# Replacing residues in a nanobody against a DUF2630 family protein

The target is a DUF2630 family protein from Actinomycetes, and the binder is a 125-residue nanobody.

Target sequence: MYAGRRSDPGRHEHLTVLLDEVHSARARLESARHDKRLAEQQALRQALLDALDAYADALAAAGVPLPHRLRSEIDLYRGLRGRG

Starting nanobody: EVQLVESGGGLVQPGGSLRLSCAASGFTLDLYWMSWVRQAPGKGLEWIGRIFPLGGTIYNPSLKSLVTISRDNSKNTLYLQMNSLRAEDTATYYCARNSGSGSASYTGTAGLDYWGQGTTVTVSS

Modelled complex:
């Protein structure tokens, strides 16, 4: 089993799954903000951070540099979580 | 209070199939990463796979052809379907929730904060 190759079909599937999770988490958070459902927003921000972290991990495993915008987004949501 | 209760284990013949259930309470399954993990007698933990909030799944490559993870959000219940079982699949099977804090890995057992008690599967003729 050859691990770590960027074009490995298994890694492409992981990136696709995780990117879809990022998009879904963003959409859920935006919907809650739009509808002013304040009680949900903290959990939805955490869910987005989790999805972003997973996608970043998958990019690293594939040897792909983490885009600056994605790093900035991760840092933003970590700060909103209260330095945890 | 977060609680996970696995069920569906038992004795099964080689080549057989079994579906395990994991009933969750105290949280909504589709907001968290959920995993199945197993431990064969005398061995370490082996991560089976993970289901993500949108319903996507990622599996341990060694087990990918043998297992399917699914979820019924209306019952807040996670499932593990296992097929073509062999003696080597004898183990205690756990469902677990990922905390989201302190894990950079989307695979493996790191960051699993709440575990069920486990359900035992024995594959024997």
């Amino acid at each position: 089993m050859y691990a770590g190759r960027r074009s490995d079909p298994g890694r492409h599937e992981h990136l696709t799954v995780l990117l879809d999770e990022v998009h879904s988490a963003r959409a859920r958070l935006e919907s809650a903000r739009h509808d002013k459902r304040l009680a949900e927003q903290q959990a939805l921000r955490q869910a987005l951070l989790d999805a972003l972290d997973a996608y970043a991990d998958a990019l690293a495993a594939a040897g792909v540099p983490l885009p600056h915008r994605l790093r900035s987004e991760i840092d933003l949501y970590r700060g909103l979580r209260g330095r945890g | 209070e977060v609680q996970l209760v696995e069920s569906g284990g038992g004795l099964v013949q080689p080549g057989g199939s079994l579906r395990l259930s994991c009933a969750a309470s105290g949280f909504t399954l589709d907001l968290y990463w959920m995993s199945w993990v197993r431990q064969a007698p005398g061995k370490g933990l082996e991560w089976i796979g993970r289901i993500f909030p949108l319903g996507g799944t990622i599996y341990n490559p060694s087990l990918k052809s043998l297992v399917t993870i699914s979820r019924d959000n209306s019952k807040n219940t996670l499932y593990l379907q296992m097929n073509s079982l062999r003696a080597e699949d004898t183990a205690t099977y756990y469902c677990a929730r990922n905390s989201g804090s302190g894990s950079a890995s989307y695979t493996g057992t790191a960051g699993l904060d709440y575990w069920g008690q486990g359900t035992t599967v024995t594959v024997s003729s």

Numbering is sequential along each chain and follows no antibody scheme. The site lies on helical stretches of the target, from Glu13 to Arg28 and from Ala43 to Ala58. It mixes nonpolar residues, such as Val17, Leu18 and Ala54, with charged ones, such as Glu21, Asp50 and Asp57.

The starting nanobody engages this surface with its binding loops: Asp30 and Trp33 from CDR1, Phe52, Leu54 and Ile58 from CDR2, and Tyr106 from CDR3. Its framework residue Lys64 pairs with target Glu13. Each variant is built from and compared with the current lead, initially this nanobody. All structures and effects on binding are computed estimates, untested by experiment.

## 1. Y106I

With Y106I, the predicted affinity of the binder for the target falls. Binder Tyr106 lies against target His14, Leu18, Ala54, Asp57 and Ala58, with a hydrogen bond to His14 and a backbone hydrogen bond to Asp57. Isoleucine makes neither bond and no longer reaches Asp57 or Ala58, while binder Ile58 loses its hold on target Val17 and Leu18. A shorter aliphatic side chain apparently cannot span the patch that the ring covers, and Tyr106 stays.

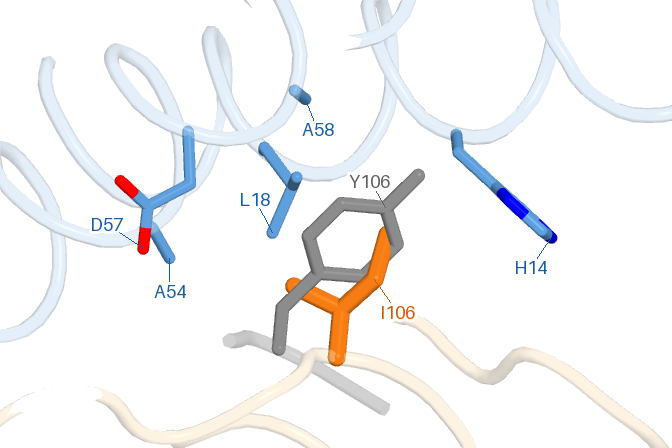
Y106I is shown with the old side chain in gray, the new one in orange, and target His14, Leu18, Ala54, Asp57 and Ala58 in blue. Here and below, any dashes link polar atoms that lie close in one sampled model; the discussion ignores those that don't recur across predictions.

## 2. T57W

When T57W is introduced, affinity for the target is expected to decrease. Binder Thr57, in CDR2, only grazes target Val17, and the much larger tryptophan does no more. The contacts do not explain the loss, and the replacement is dropped.

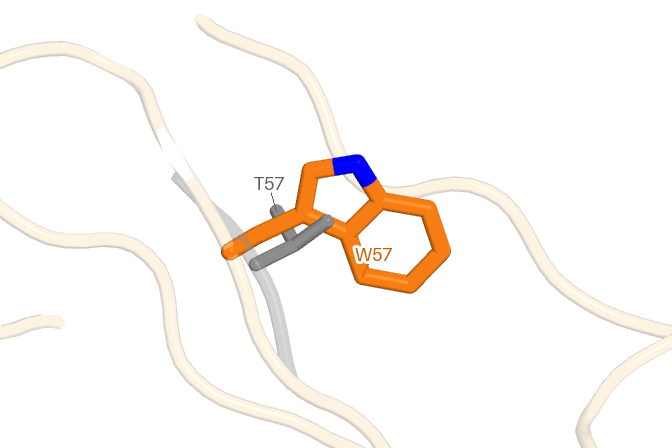
T57W is shown with no target residue near enough to draw.

## 3. F52I

Following F52I, modelled binding to the target is reduced. Binder Phe52 rests against target Leu18 and Glu21, whereas isoleucine touches Val17 and Glu21. Binder Trp33 exchanges target Asp50 for Leu18 and Ala51, and binder Pro53 meets Glu21, but binder Asp30 loses its salt bridge and backbone hydrogen bond to target Arg28. The ring may therefore help seat CDR1 as well as its own loop. The current lead keeps Phe52.

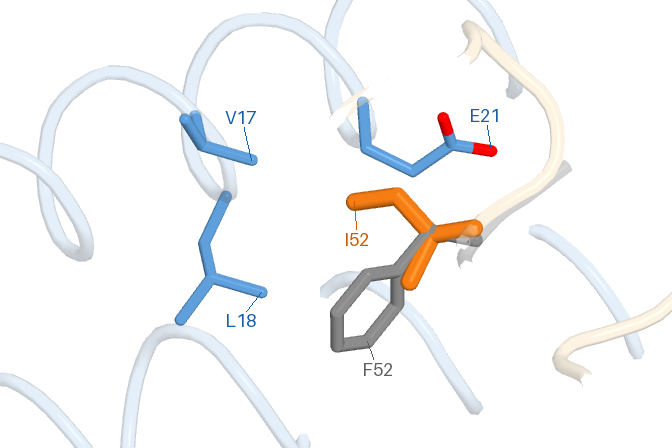
F52I is shown beside target Val17, Leu18 and Glu21.

## 4. N98S

With N98S, the computed affinity rises. Neither asparagine nor serine at this CDR3 position makes a persistent contact with the target, so the interface offers no direct explanation. An effect on the shape of the loop is possible, though speculative. This variant becomes the current lead.

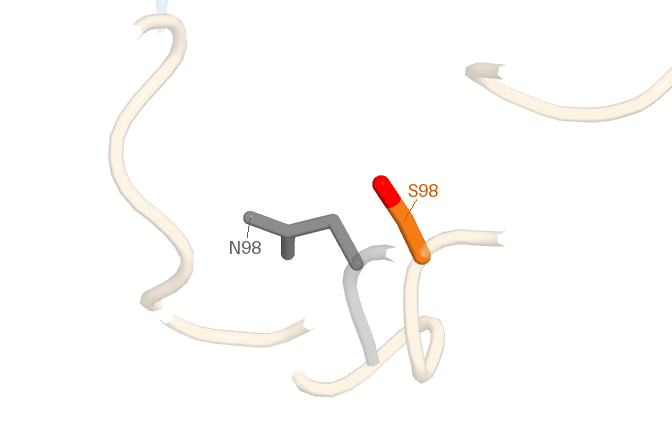
N98S is shown with no target residue close enough to appear.

## 5. F52E+P53N+L54H

In the case of F52E+P53N+L54H, affinity is expected to decrease sharply. In the current lead, binder Phe52 covers target Val17, Leu18 and Glu21, and binder Pro53 brushes Glu21 and Arg28. Binder Leu54 lies against target Asp20 and Ser24, with a backbone hydrogen bond to Glu21.

The variant cannot be placed reliably on the target, so its contacts are unknown. Putting a carboxylate beside nonpolar residues and the acidic Glu21 is plausibly costly, but the three replacements cannot be judged separately. None is kept.

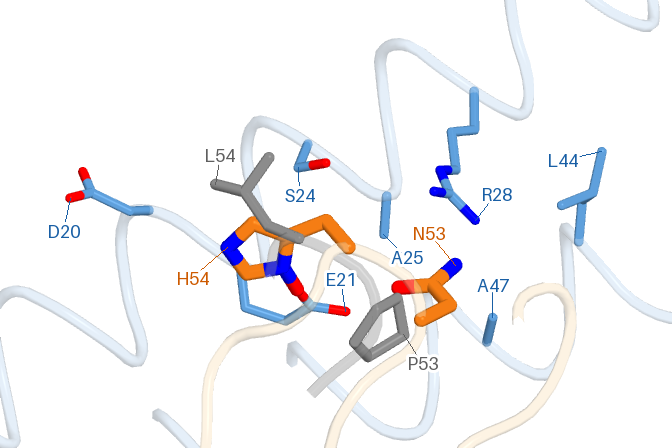
L54H and P53N are shown with target Asp20, Glu21, Ser24, Ala25, Arg28, Leu44 and Ala47.

## 6. G56A

Following G56A, predicted binding is weakened. Binder Gly56, in CDR2, makes only glancing contact with target Val17 and Glu21. Alanine presses against Val17, but the nanobody moves on the target. Although binder Pro53 gains contact with Glu21, binder Gly55 loses its backbone hydrogen bond to that residue, and binder Ile58 leaves target Val17 and Leu18. With these neighbours in the loop, the added methyl group seems to disturb more than it contributes. The current lead is unchanged.

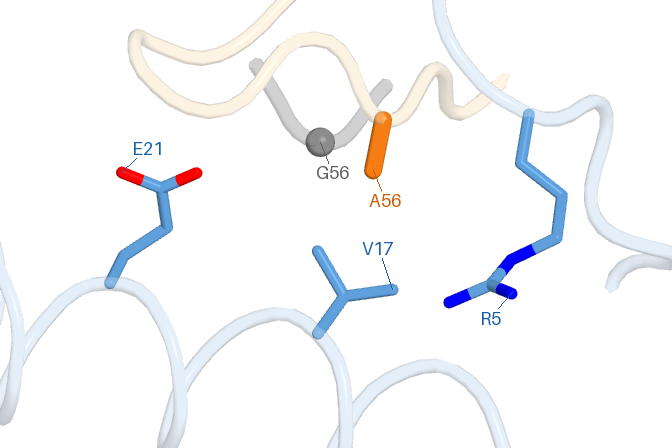
G56A is shown with target Arg5, Val17 and Glu21.

## 7. L54A

With L54A, the binder's predicted affinity rises. Leucine at this CDR2 position touches target Asp20 and Ser24. Alanine gives up those contacts and settles against target Glu21, keeping the backbone hydrogen bond to it. Binder Pro53 also comes into contact with Glu21, although binder Gly55 loses its backbone bond there.

A smaller side chain may let this part of the loop fit more closely around the glutamate, which would explain how removing atoms helps. L54A joins N98S in the current lead.

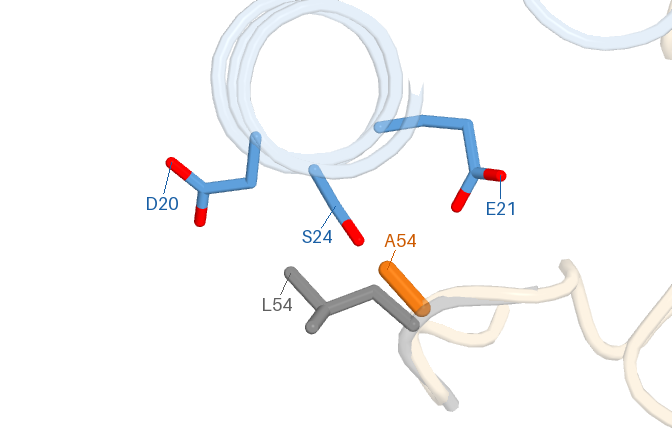
L54A is shown beside target Asp20, Glu21 and Ser24.

## 8. P53A+G56A+I58L

When P53A+G56A+I58L is introduced, affinity is expected to increase. Where binder Pro53 simply leans on target Glu21, Ala53 forms backbone hydrogen bonds to Glu21 and Arg28. Unlike proline, alanine has a backbone NH available to donate to a carboxylate. Binder Ala56 sits against target Val17 and Glu21 and adds its own backbone bond to Glu21, where glycine only skims Val17.

Binder Leu58 keeps isoleucine's contacts with target His14 and Val17 and trades Leu18 for Glu13. Elsewhere, binder Leu31 reaches target Ala43, and binder Ala54 transfers its packing from target Glu21 to Ser24 and Ala25.

The richer backbone bonding is a likely source of the gain, but no single replacement can take the credit. G56A is unfavorable alone in variant 6, so its effect here is either altered by its new neighbours or outweighed by them. All three replacements enter the current lead.

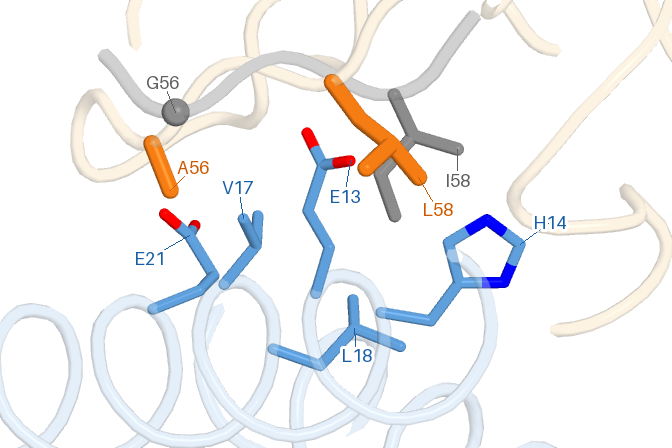
I58L and G56A are shown with target Glu13, His14, Val17, Leu18 and Glu21.

## 9. W33I+A54Q+L58R

Following W33I+A54Q+L58R, modelled binding is greatly reduced. No dependable arrangement of the complex emerges. The variant removes the ring that lies over target Asp50 and Ala54, lengthens the side chain facing target Ser24 and Ala25, and puts a charge where leucine meets target Glu13, His14 and Val17. Any of these could contribute, and the set is discarded.

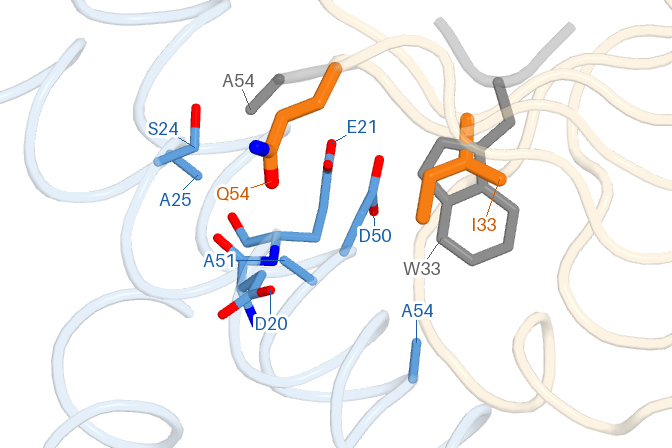
A54Q and W33I are shown with target Asp20, Glu21, Ser24, Ala25, Asp50, Ala51 and Ala54.

## 10. A56K

With A56K, the computed affinity falls. Lysine stays in touch with target Val17 and forms a salt bridge to Asp20, but gives up alanine's packing and backbone hydrogen bond with Glu21. Binder Trp33 and Ala54 gain contacts with Glu21, while binder Ala53 loses its bond to target Arg28, binder Leu31 leaves target Ala43, and binder Ala54 leaves target Ser24. The new charge pair apparently does not repay the disturbed fit, so Ala56 stays.

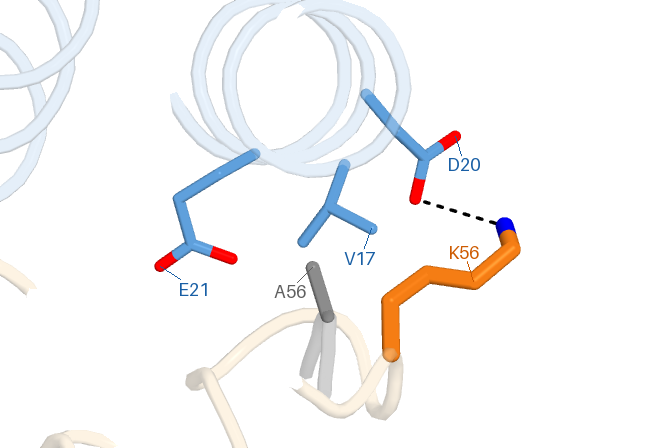
A56K is shown beside target Val17, Asp20 and Glu21.

## 11. A54V

In the case of A54V, affinity is predicted to decrease steeply. Valine keeps the backbone hydrogen bond to target Glu21 but touches Asp20, Glu21 and Ser24, where alanine touches Ser24 and Ala25. The nanobody changes position: binder Trp33 gains contacts with target Glu21 and Ala51, binder Gly55 and Ala56 lose their backbone bonds to Glu21, and binder Leu31 parts from target Ala43.

Together with L54A, this suggests that the position suits a small side chain. Valine branches right beside the backbone, which may be especially awkward here. It is not carried forward.

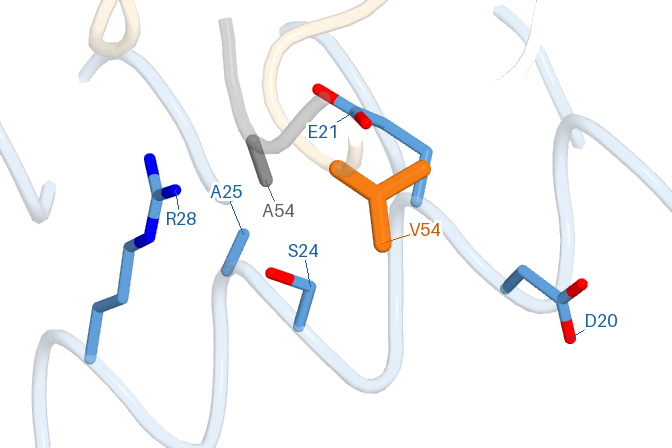
A54V is shown with target Asp20, Glu21, Ser24, Ala25 and Arg28.

## 12. A53S+T107Y+T109L

Following A53S+T107Y+T109L, predicted binding is essentially unaltered. Binder Ser53 preserves the backbone bonds to target Glu21 and Arg28 and adds a side-chain hydrogen bond to Arg28. In CDR3, Tyr107 rests on target His14, which threonine only brushes, and position 109 has no lasting target contact as either residue. Added contacts need not bring a net gain, and the current lead stands.

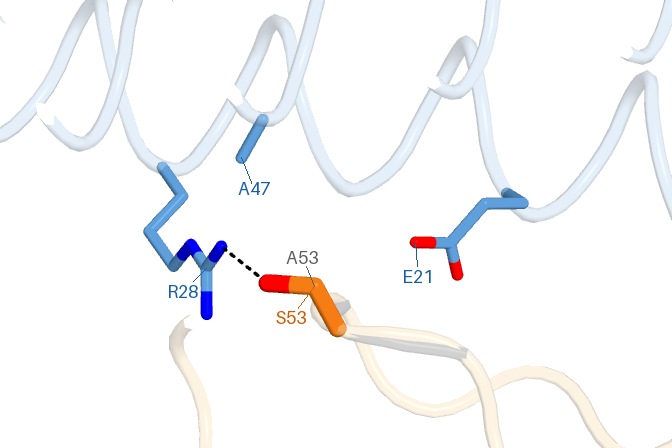
A53S is shown beside target Glu21, Arg28 and Ala47.

## 13. F52N+L58F+S101Y

With F52N+L58F+S101Y, the modelled affinity falls a long way. The variant's position on the target is too uncertain to assign contacts. It replaces the ring over target Val17, Leu18 and Glu21 with a small polar group, enlarges the side chain beside target Glu13 and His14, and adds bulk where CDR3 skims target Asp50. Losing binder Phe52 is a reasonable suspect given F52I, but this combination does not isolate it. None of the three is kept.

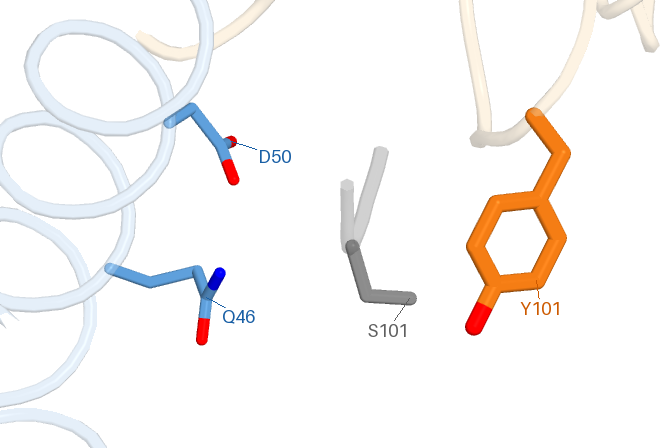
S101Y is shown near target Gln46 and Asp50, with the variant superimposed on the earlier design's pose.

## 14. W33K

When W33K is introduced, affinity is expected to decrease greatly. Binder Trp33 spans target Asp50 and Ala54. Lysine touches only Asp50 and forms no salt bridge, despite the opposite charges. The nanobody resettles, bringing binder Phe52 onto target Ala54 and binder Leu58 onto target Leu18, while binder Ala54 loses target Ala25. The broad indole ring probably provides support that a flexible chain cannot, and Trp33 remains.

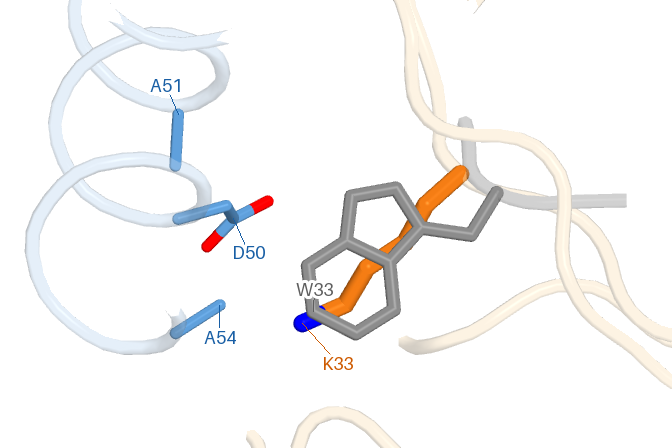
W33K is shown with target Asp50, Ala51 and Ala54.

## 15. L58Y

Following L58Y, computed binding is reduced. Tyrosine retains leucine's contacts with target Glu13, His14 and Val17 and adds a hydrogen bond to the backbone of target Gly10. However, binder Tyr106 loses contact with target Asp57 and Ala58. The larger CDR2 residue seems to gain locally at the expense of CDR3, so the current lead keeps Leu58.

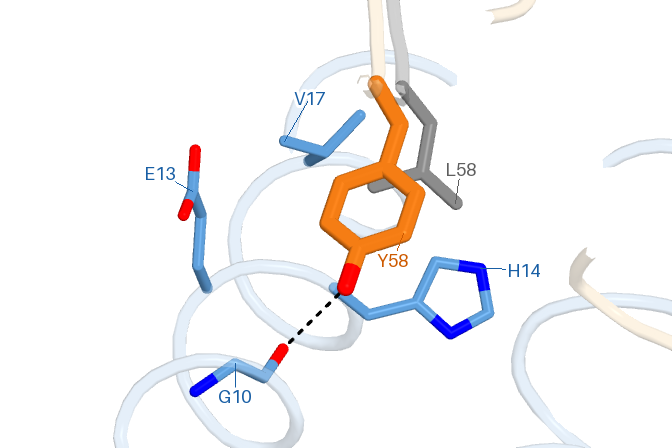
L58Y is shown beside target Gly10, Glu13, His14 and Val17.

## 16. T57I

With T57I, the predicted affinity stays about where it was. Threonine and isoleucine both make only marginal contact with target Val17. The threonine hydroxyl thus appears dispensable, although T57W warns that the position does not accept everything. The replacement is not adopted.

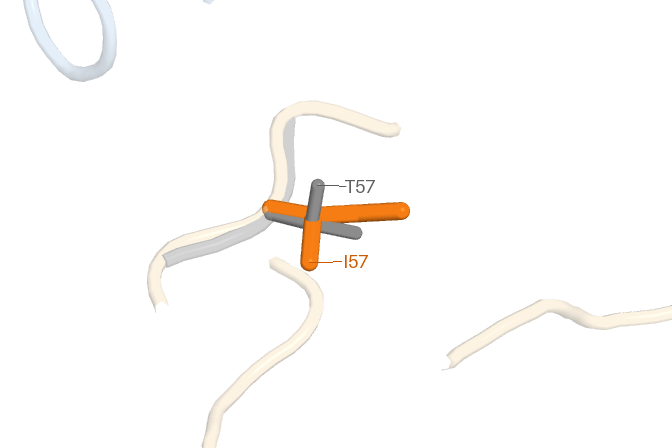
T57I is shown with no target residue within drawing range.

## 17. F52R+T57S+Y106F

In the case of F52R+T57S+Y106F, affinity is predicted to decrease sharply. The variant yields no trustworthy binding geometry. Arginine brings a charge to the position facing target Val17, Leu18 and Glu21, serine trims a residue that hardly reaches Val17, and phenylalanine removes the hydroxyl from the ring lying between target His14 and Asp57. The result fits the other losses of binder Phe52, though the individual effects cannot be separated. The variant is set aside.

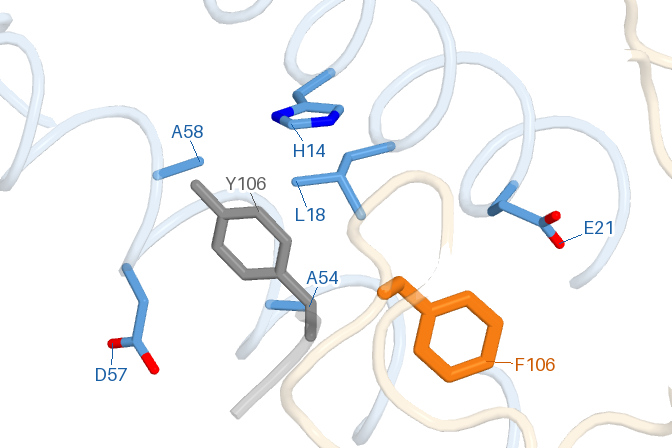
Y106F is shown with target His14, Leu18, Glu21, Ala54, Asp57 and Ala58.

## The resulting design and what the target favors

The best design overall is variant 8, which carries P53A+L54A+G56A+I58L+N98S. It is predicted to bind far better than the starting nanobody, and its interface is modelled with confidence.

Final nanobody: EVQLVESGGGLVQPGGSLRLSCAASGFTLDLYWMSWVRQAPGKGLEWIGRIFAAGATLYNPSLKSLVTISRDNSKNTLYLQMNSLRAEDTATYYCARSSGSGSASYTGTAGLDYWGQGTTVTVSS

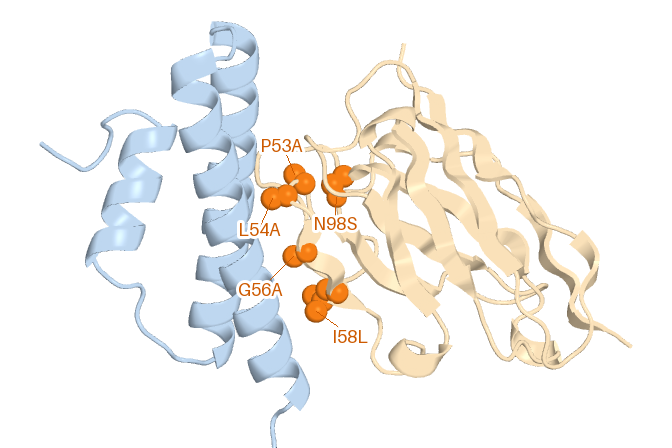
The whole final complex is shown with the target in pale blue, the binder in pale orange, and side chains that differ from the start as orange spheres.

The predictions favor small residues at binder positions 53 to 56, where Ala53, Ala54, Gly55 and Ala56 all make backbone hydrogen bonds to target Glu21. Around this turn they favor aromatic side chains: Trp33 over target Asp50 and Ala54, Phe52 over target Val17, Leu18 and Glu21, and Tyr106 across both helical stretches. Binder position 58 appears to suit a medium aliphatic residue such as leucine, and serine is preferred to asparagine at 98 for reasons the contacts do not reveal. Binder Asp30 and Lys64 form salt bridges with target Arg28 and Glu13, respectively, although no variant tests them directly.

The predictions argue against giving up those aromatic rings, enlarging binder position 54, or placing lysine at 56, tryptophan at 57 or tyrosine at 58. On this target they favor preserving the close backbone fit around Glu21 and the surrounding aromatic packing over adding a salt bridge or hydrogen bond that disturbs either.